# A nanobody at the helical face of a Streptomyces response regulator

A histidine on a helix, approached by several binder side chains at once, distinguished the site on the target, a Streptomyces response regulator transcription factor. All structures and binding changes described here came from computational modelling, not measurement.

Target sequence: MRAGGSKTEQRDSLDGASPPGLKMLTEREREVLLLLADGPDNRTLARDLGIAERTVRAHLASINHKLGVQSRLQAGLLAVRHRMELSPE

Starting nanobody: QVQLVESGGGLVQPGGSLRLSCAASGFTLRDALVSWVRQAPGEGFEWVSSIYEDVVLPDGDSAKGRFTTSRDDAKNTLYLQMSNLQPEDTGVYYCATYRQLPGGGGSSSWGQGTQVTVSS

Computed backbone of the complex, before any changes:
């Protein structure tokens, strides 16, 4: 078993395990995150979700904060990796 | 440098109300995502609400209509108005921000929290 090792665990959740923040997402944030897997721009997201672009930007900021990721690209990669966990039943 | 200072916590009886404040310095609240996050004893973090570009994103109990989040841009202060408080609302309430950095990525900063205790 490899020792965890790092004292700095506060912001990086790209180590392959499900980030704890996935269960902290609202239903709407999960919906947005799933759509990010397809690589849409904010205008496409806003249209598909029926909301204003500023609301899309708010959701993306919240998702990044909860997941501990630094960019929408990183959030999208998590969405692809954890698609089954995020999908509705 | 970024600082967030929460205040307004205290001891209240069930059914009571509190108004929490989060005074920010070193950045403009309007330009960042700012959130209320709470932690009950022995539990993980639970997001209460966020505000970004005048959009309030409710979470948990804010979505149930008991808590109202607002921002006063002139005072650079975030507020959480809590009503009908129950013992399960007991915990430390943090103000947290997520800011986009030059050169990409983001930065998260947290205050030290304010204790809210709801007990009969």
């Amino acid at each position: 078993m490899r020792a965890g090792g790092s004292k700095t665990e506060q912001r990086d959740s790209l180590d392959g395990a499900s980030p704890p923040g996935l269960k902290m997402l609202t239903e709407r944030e999960r919906e947005v995150l799933l759509l990010l897997a397809d690589g849409p721009d904010n205008r496409t997201l806003a249209r598909d979700l029926g909301i204003a672009e500023r609301t899309v930007r708010a959701h993306l900021a919240s998702i990044n904060h909860k997941l501990g990721v630094q960019s929408r690209l990183q959030a999208g990669l998590l969405a692809v990796r954890h698609r089954m966990e995020l999908s509705p039943e | 440098q970024v600082q967030l200072v929460e205040s307004g916590g205290g001891l209240v009886q069930p059914g009571g109300s509190l108004r929490l404040s989060c005074a920010a310095s070193g950045f403009t609240l309007r330009d960042a995502l700012v959130s209320w996050v709470r932690q009950a004893p022995g539990e993980g973090f639970e997001w209460v609400s966020s505000i970004y570009e005048d959009v309030v994103l409710p979470d948990g109990d804010s979505a149930k209509g008991r808590f109202t989040t607002s921002r006063d841009d002139a005072k650079n202060t975030l507020y959480l108005q809590m009503s009908n408080l129950q013992p399960e609302d007991t915990g430390v309430y943090y103000c947290a921000t997520y800011r986009q950095l030059p050169g990409g990525g983001g930065s998260s900063s947290w205050g030290q929290g304010t204790q809210v205790t709801v007990s009969s």

Numbering ran sequentially along each chain, without an antibody scheme. The histidine, target His65, was initially contacted by the binder's Leu33 in CDR1, Trp47 in the framework, and Tyr98 and Ser108 in CDR3. Every substitution was made in the binder, and each mutant was compared with the template, the best design up to that point.

## The CDR2 and CDR3 loops

The first mutant carried proline in place of Ser107, a CDR3 residue without lasting target contact. The prediction was that binding deteriorated. No reliable bound arrangement emerged, perhaps because proline restricted the loop's backbone.

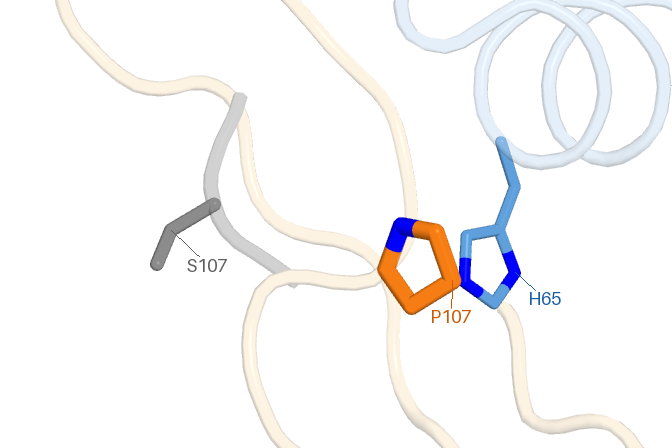
Proline (orange) in place of Ser107 (gray), overlaid on the template's pose near target His65 (blue). Here and below, any dashes link polar atoms that lie close in one sampled model; some don't hold up in repeat predictions, and the text doesn't count them.

Isoleucine in place of Val56 altered a CDR2 residue that did not engage the target. For this substitution, modelled binding held. Isoleucine was equally uninvolved, and the template was kept.

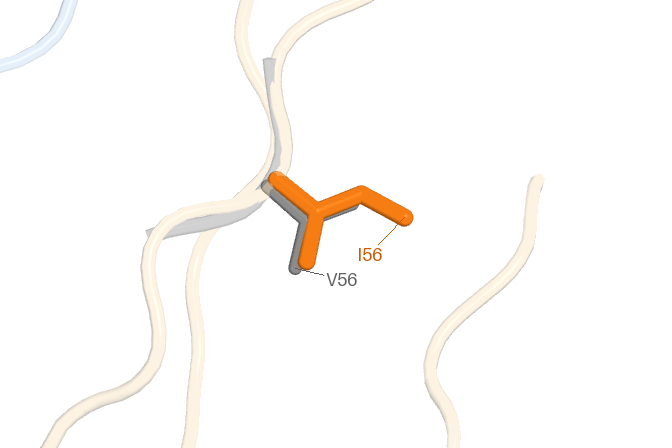
Isoleucine in place of Val56, with no target residue near enough to show.

Proline in place of Leu57 removed a CDR2 side chain resting against target Ala58 and His59. It rendered the binder far less potent in prediction. The complex could not be modelled with confidence; proline plausibly sacrificed both nonpolar packing and loop shape.

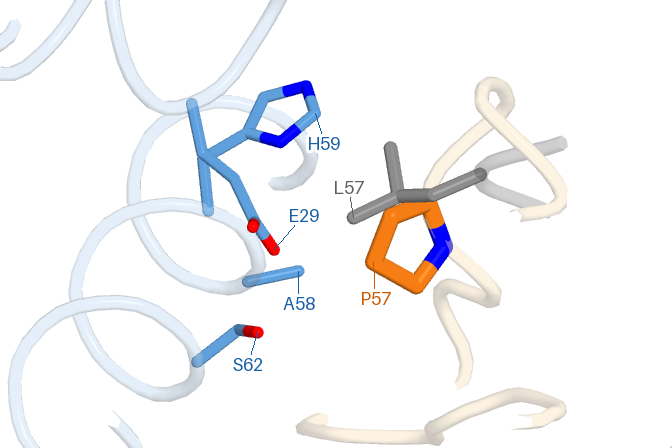
Proline in place of Leu57, near target Ala58 and His59.

## Target His65 and the Gln70 loop

Alanine in place of Val34, which lacked stable target contact, accompanied threonine in place of Ala96, which grazed target His65. The pair made predicted binding stronger and entered the template. Ala34 remained uninvolved, while Thr96 lay against His65 and hydrogen-bonded to it, and binder Ser108 lost its own bond there. Threonine's hydroxyl may have suited the polar ring, although neither substitution was tested alone.

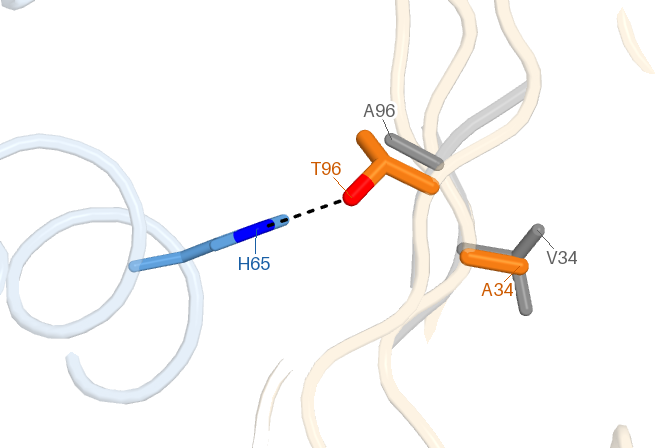
Threonine in place of Ala96 and alanine in place of Val34, with target His65.

Alanine in place of Gly106 added a methyl group where CDR3 brushed target Gln70. Against the template, computed binding was better, and the substitution was carried forward. Alanine packed against Gln70 and may also have steadied the glycine-rich loop.

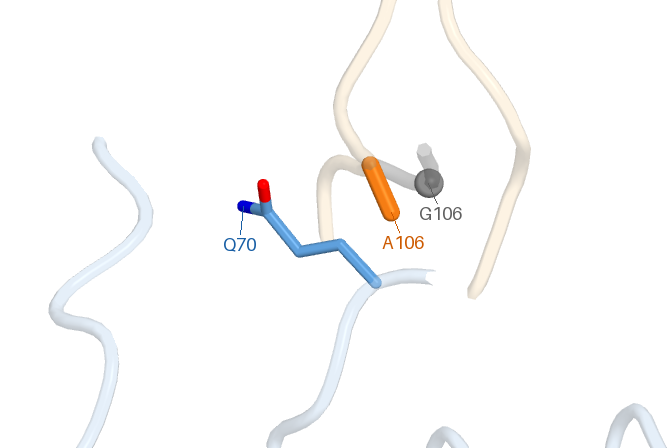
Alanine in place of Gly106, beside target Gln70.

Methionine in place of Gln100 was paired with lysine in place of Ala106. The glutamine had hydrogen-bonded to the backbone of target Gln70, the alanine's packing partner. The modelled result was that binding deteriorated. The binder shifted, with both new residues against Gln70 and lysine also reaching target Gly68. This packing apparently failed to repay the lost hydrogen bond.

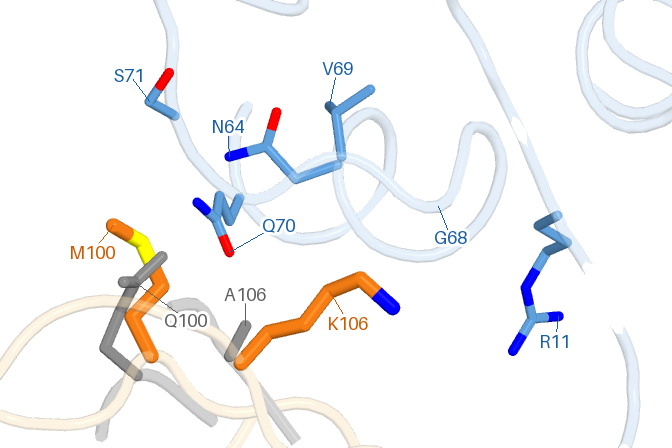
Lysine in place of Ala106 and methionine in place of Gln100, near target Gly68 and Gln70.

Another mutant combined tyrosine in place of Ser50, valine in place of Thr97 and isoleucine in place of Ala106. Ser50 had no regular target partner, Thr97 skimmed target His65, and Ala106 met target Gln70. For this combination, predicted binding worsened greatly. No dependable pose was found, so crowding by the larger side chains remained a conjecture.

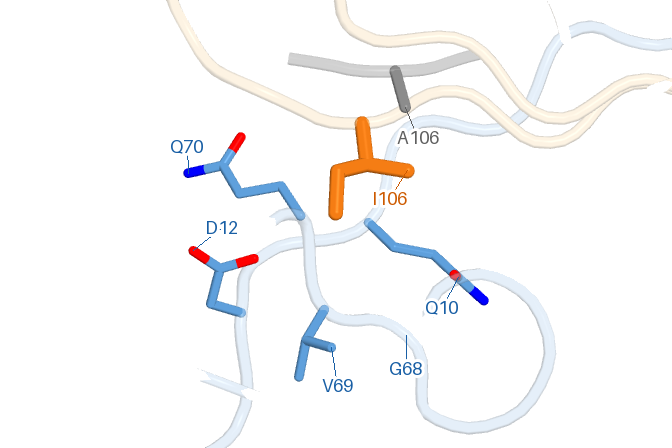
Isoleucine in place of Ala106, near target Gly68, Val69 and Gln70.

Phenylalanine in place of Leu33 came with asparagine in place of Pro58 and serine in place of Ala106. On the target, leucine had covered Ala61, Ser62 and His65, proline had grazed Thr26, and alanine had met Gln70. These substitutions left the binder less potent in the model. Asparagine made no lasting contact and the others kept their partners, so the contacts offered little explanation.

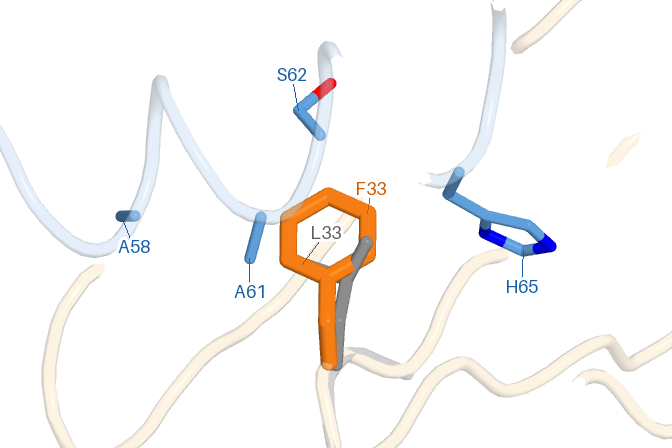
Phenylalanine in place of Leu33, facing target Ala61, Ser62 and His65.

## The helical face and its charged edge

Asparagine in place of Thr97 changed a residue only lightly touching target His65. It made no appreciable difference to predicted binding and was not retained. Asn97 hydrogen-bonded to His65 through its own backbone, suggesting little role for the new side chain.

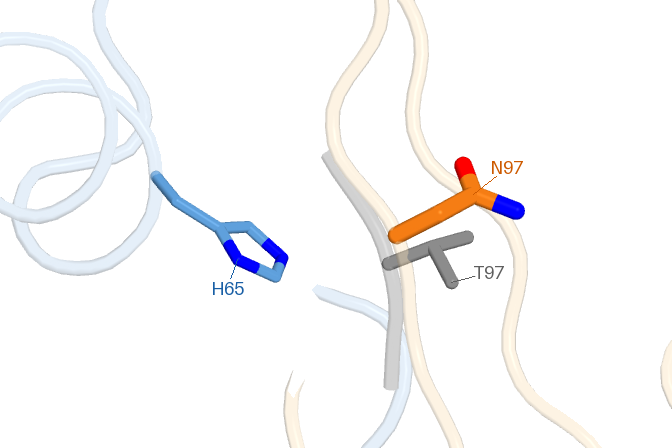
Asparagine in place of Thr97, beside target His65.

Isoleucine in place of Leu33, arginine in place of Ser35 and glutamate in place of Asp59 were introduced together. Leu33 had covered target Ala61, Ser62 and His65, and Ser35 had grazed His65. Asp59 had rested on target Thr26 and formed a salt bridge with target Lys66, near the target's like-charged Glu29. Relative to the template, computed binding was far worse.

Arginine hydrogen-bonded to target Ser62 and His65 but brought positive charge close to Lys66. Binder residues 33 and 96 lost His65, while glutamate kept the salt bridge but left Thr26. Repulsion and displaced contacts probably outweighed the new bonds.

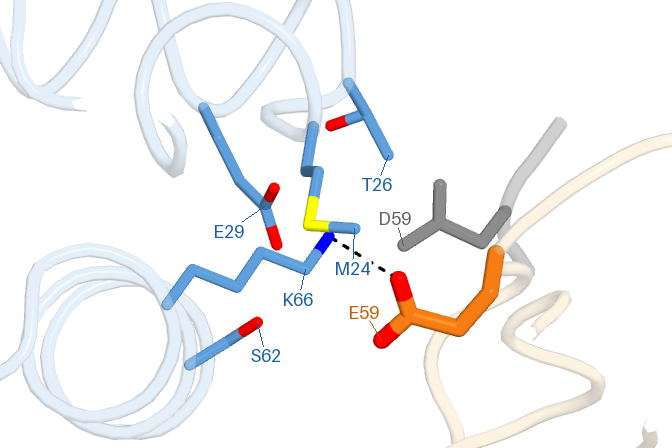
Glutamate in place of Asp59, near target Thr26, Glu29 and Lys66.

Histidine was then put in place of each of Val55, Asp59 and Ser107. On the target, valine had lain against Arg54, Thr55 and Ala58, aspartate had paired with Lys66, and serine had brushed Thr8. The prediction was that binding deteriorated sharply. Binder His55 retained only Thr55, adding a hydrogen bond, and His107 had no steady partner. Binder His59 still met target Thr26 but exchanged the salt bridge for a hydrogen bond. Reduced packing and lost charge pairing were both plausible causes.

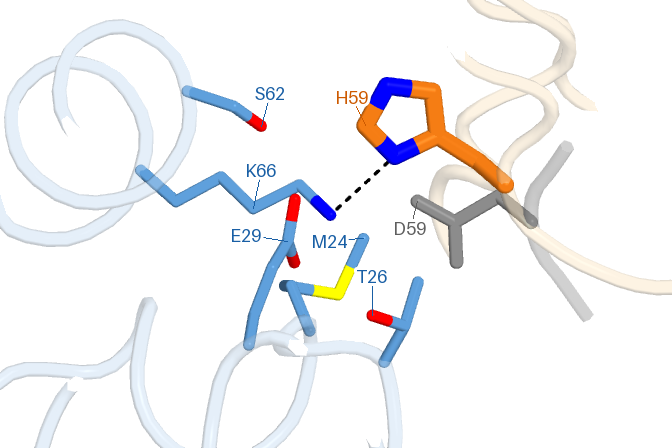
Histidine in place of Asp59, near target Thr26, Glu29 and Lys66.

Glutamine in place of Ser50 lengthened a CDR2 residue without persistent target contact. Here modelled binding held, and the template stood. Glutamine hydrogen-bonded to target Ser62, and binder Tyr94 gained contact with target Ala3. The new bond may merely have repaid the cost of shedding water.

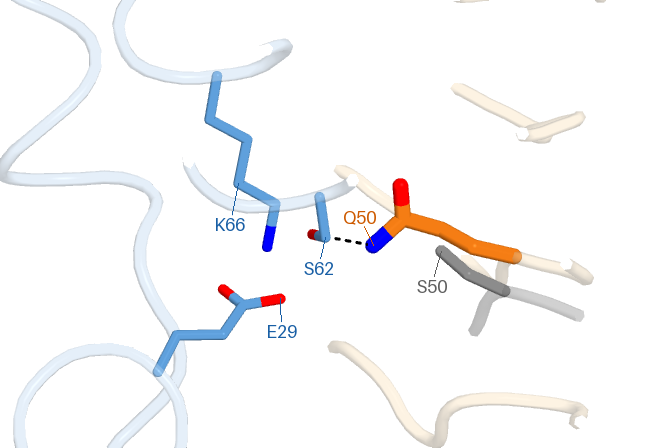
Glutamine in place of Ser50, near target Ser62 and Lys66.

## CDR3 around target His65

Leucine in place of Thr96 was combined with methionine in place of Tyr98. Threonine had hydrogen-bonded to target His65, while tyrosine had lain against target Asn64 and His65 and bonded to the backbone of target Val69. The pair was predicted to render the binder far less potent. No trustworthy pose remained, possibly because two hydroxyls and an aromatic ring were removed at once.

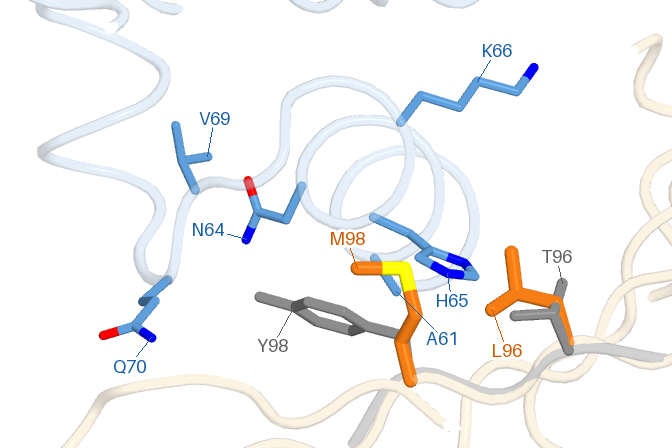
Methionine in place of Tyr98 and leucine in place of Thr96, overlaid on the template's pose near target Asn64, His65 and Val69.

Leucine in place of Ser108 enlarged a residue in marginal contact with target Thr8 and His65. It made predicted binding weaker. Leucine packed against His65, where a bulky hydrocarbon may have hindered the ring's polar interactions.

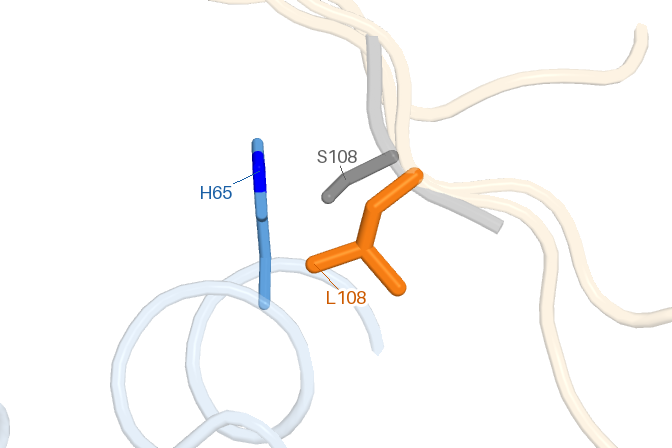
Leucine in place of Ser108, beside target His65.

Tryptophan in place of Tyr98 exchanged the side chain contacting target Asn64, His65 and Val69. Mutant and template were roughly equivalent in computed binding, and tyrosine stayed. Tryptophan kept Asn64 and His65 and reached target Ala61, perhaps offsetting the lost bond to Val69.

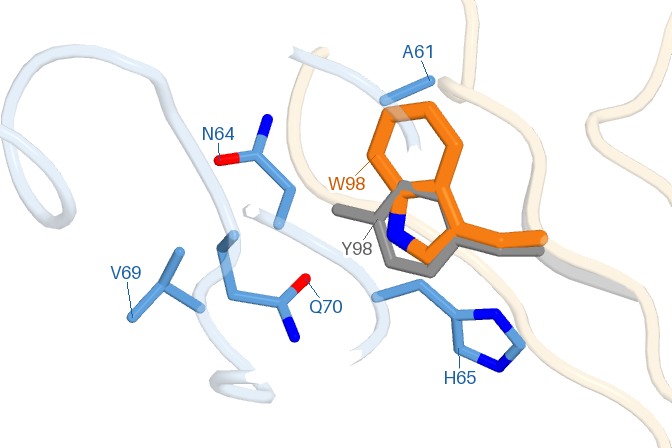
Tryptophan in place of Tyr98, near target Ala61, Asn64, His65 and Val69.

## CDR2 and CDR3 along the helix

Phenylalanine in place of Leu57 put a ring where leucine had met target Ala58 and His59. The modelled result was that binding deteriorated. The ring lay against target Ala58 and Ser62, the binder moved, and its Asp59 lost target Thr26 and the Lys66 salt bridge. Together with the proline mutant, this suggested that leucine's shape mattered beyond its hydrophobicity.

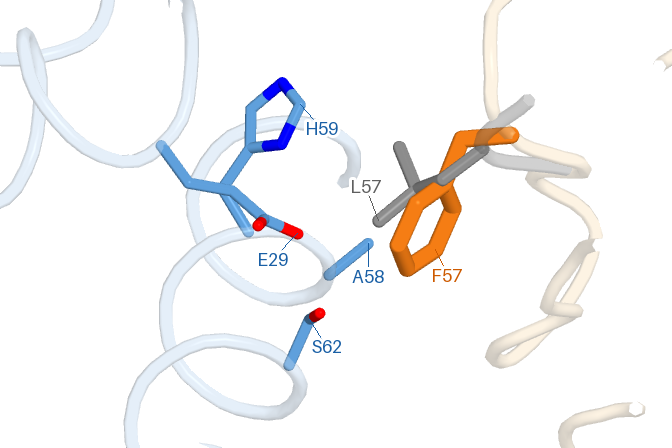
Phenylalanine in place of Leu57, near target Ala58, His59 and Ser62.

Tyrosine in place of Pro58 accompanied serine in place of Thr96 and threonine in place of Ser108. Pro58 had grazed target Thr26, Thr96 had packed and bonded with target His65, and Ser108 had brushed target Thr8 and His65. For this combination, predicted binding improved, and all three entered the template. Ser96 kept the hydrogen bond without the packing, Thr108 only skimmed His65, and Tyr58 had no stable target partner. The contacts did not explain the gain, and no single substitution could be credited.

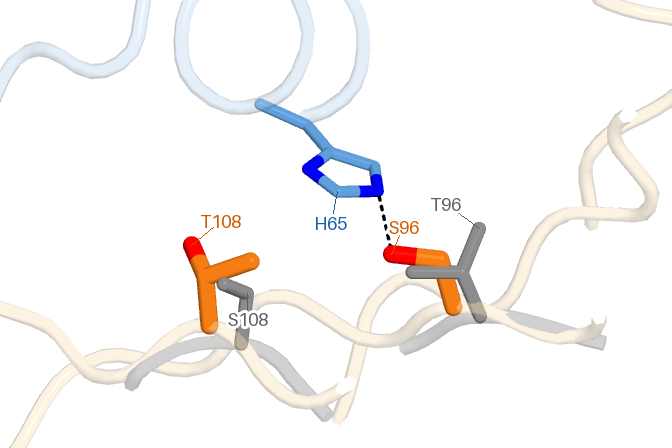
Threonine in place of Ser108 and serine in place of Thr96, with target His65.

Tryptophan in place of Tyr98 recurred on this template, where tyrosine still contacted target Asn64, His65 and Val69. It left the binder about equally potent in prediction and was not adopted. Tryptophan again traded the Val69 bond for target Ala61, and binder Ala106 lost a backbone hydrogen bond to target Gln70. Broader packing presumably balanced these losses.

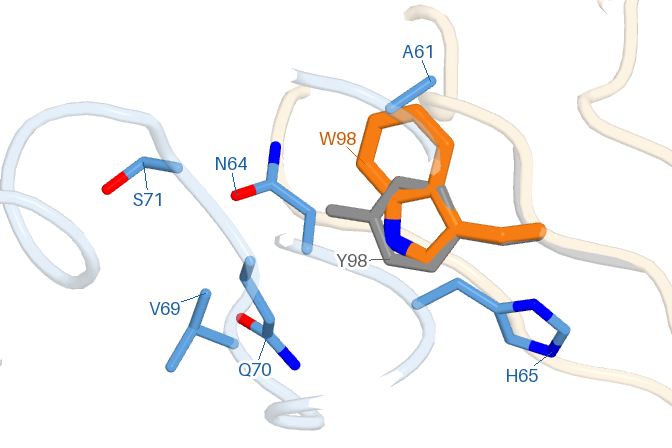
Tryptophan in place of Tyr98, near target Ala61, Asn64, His65 and Gln70.

## The interface as a whole

The best design carried alanine in place of both Val34 and Gly106, tyrosine in place of Pro58, serine in place of Ala96 and threonine in place of Ser108. Its interface was confidently modelled, and its predicted binding was far better than that of the starting nanobody.

Final sequence: QVQLVESGGGLVQPGGSLRLSCAASGFTLRDALASWVRQAPGEGFEWVSSIYEDVVLYDGDSAKGRFTTSRDDAKNTLYLQMSNLQPEDTGVYYCSTYRQLPGGGASTSWGQGTQVTVSS

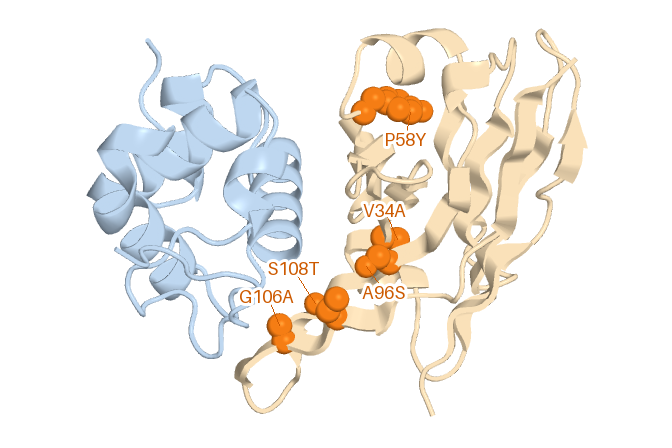
The final complex, with the target pale blue, the binder pale orange and the substituted side chains as orange spheres.

The predictions favored surrounding target His65 with the binder's Leu33, a small hydroxyl-bearing residue at 96, and tyrosine or tryptophan at 98. Alanine at 106 suited target Gln70. In CDR2, the favored design laid Tyr52, Val55 and Leu57 around target Ala58, flanked by salt bridges from Glu53 to target Arg57 and from Asp59 to target Lys66. Framework Trp47 covered target Met24 and Lys66, although it, like Tyr52 and Glu53, was never varied.

The predictions disfavored proline at binder positions 57 and 107, phenylalanine at 57 and leucine at 108. Combined substitutions also cautioned, less directly, against arginine at 35, larger residues at 106 and loss of the acid at 59. Additional contacts alone did not ensure stronger predicted binding, which came instead from mutants that kept small side chains at 96 and 106 and preserved the existing packing and salt bridges.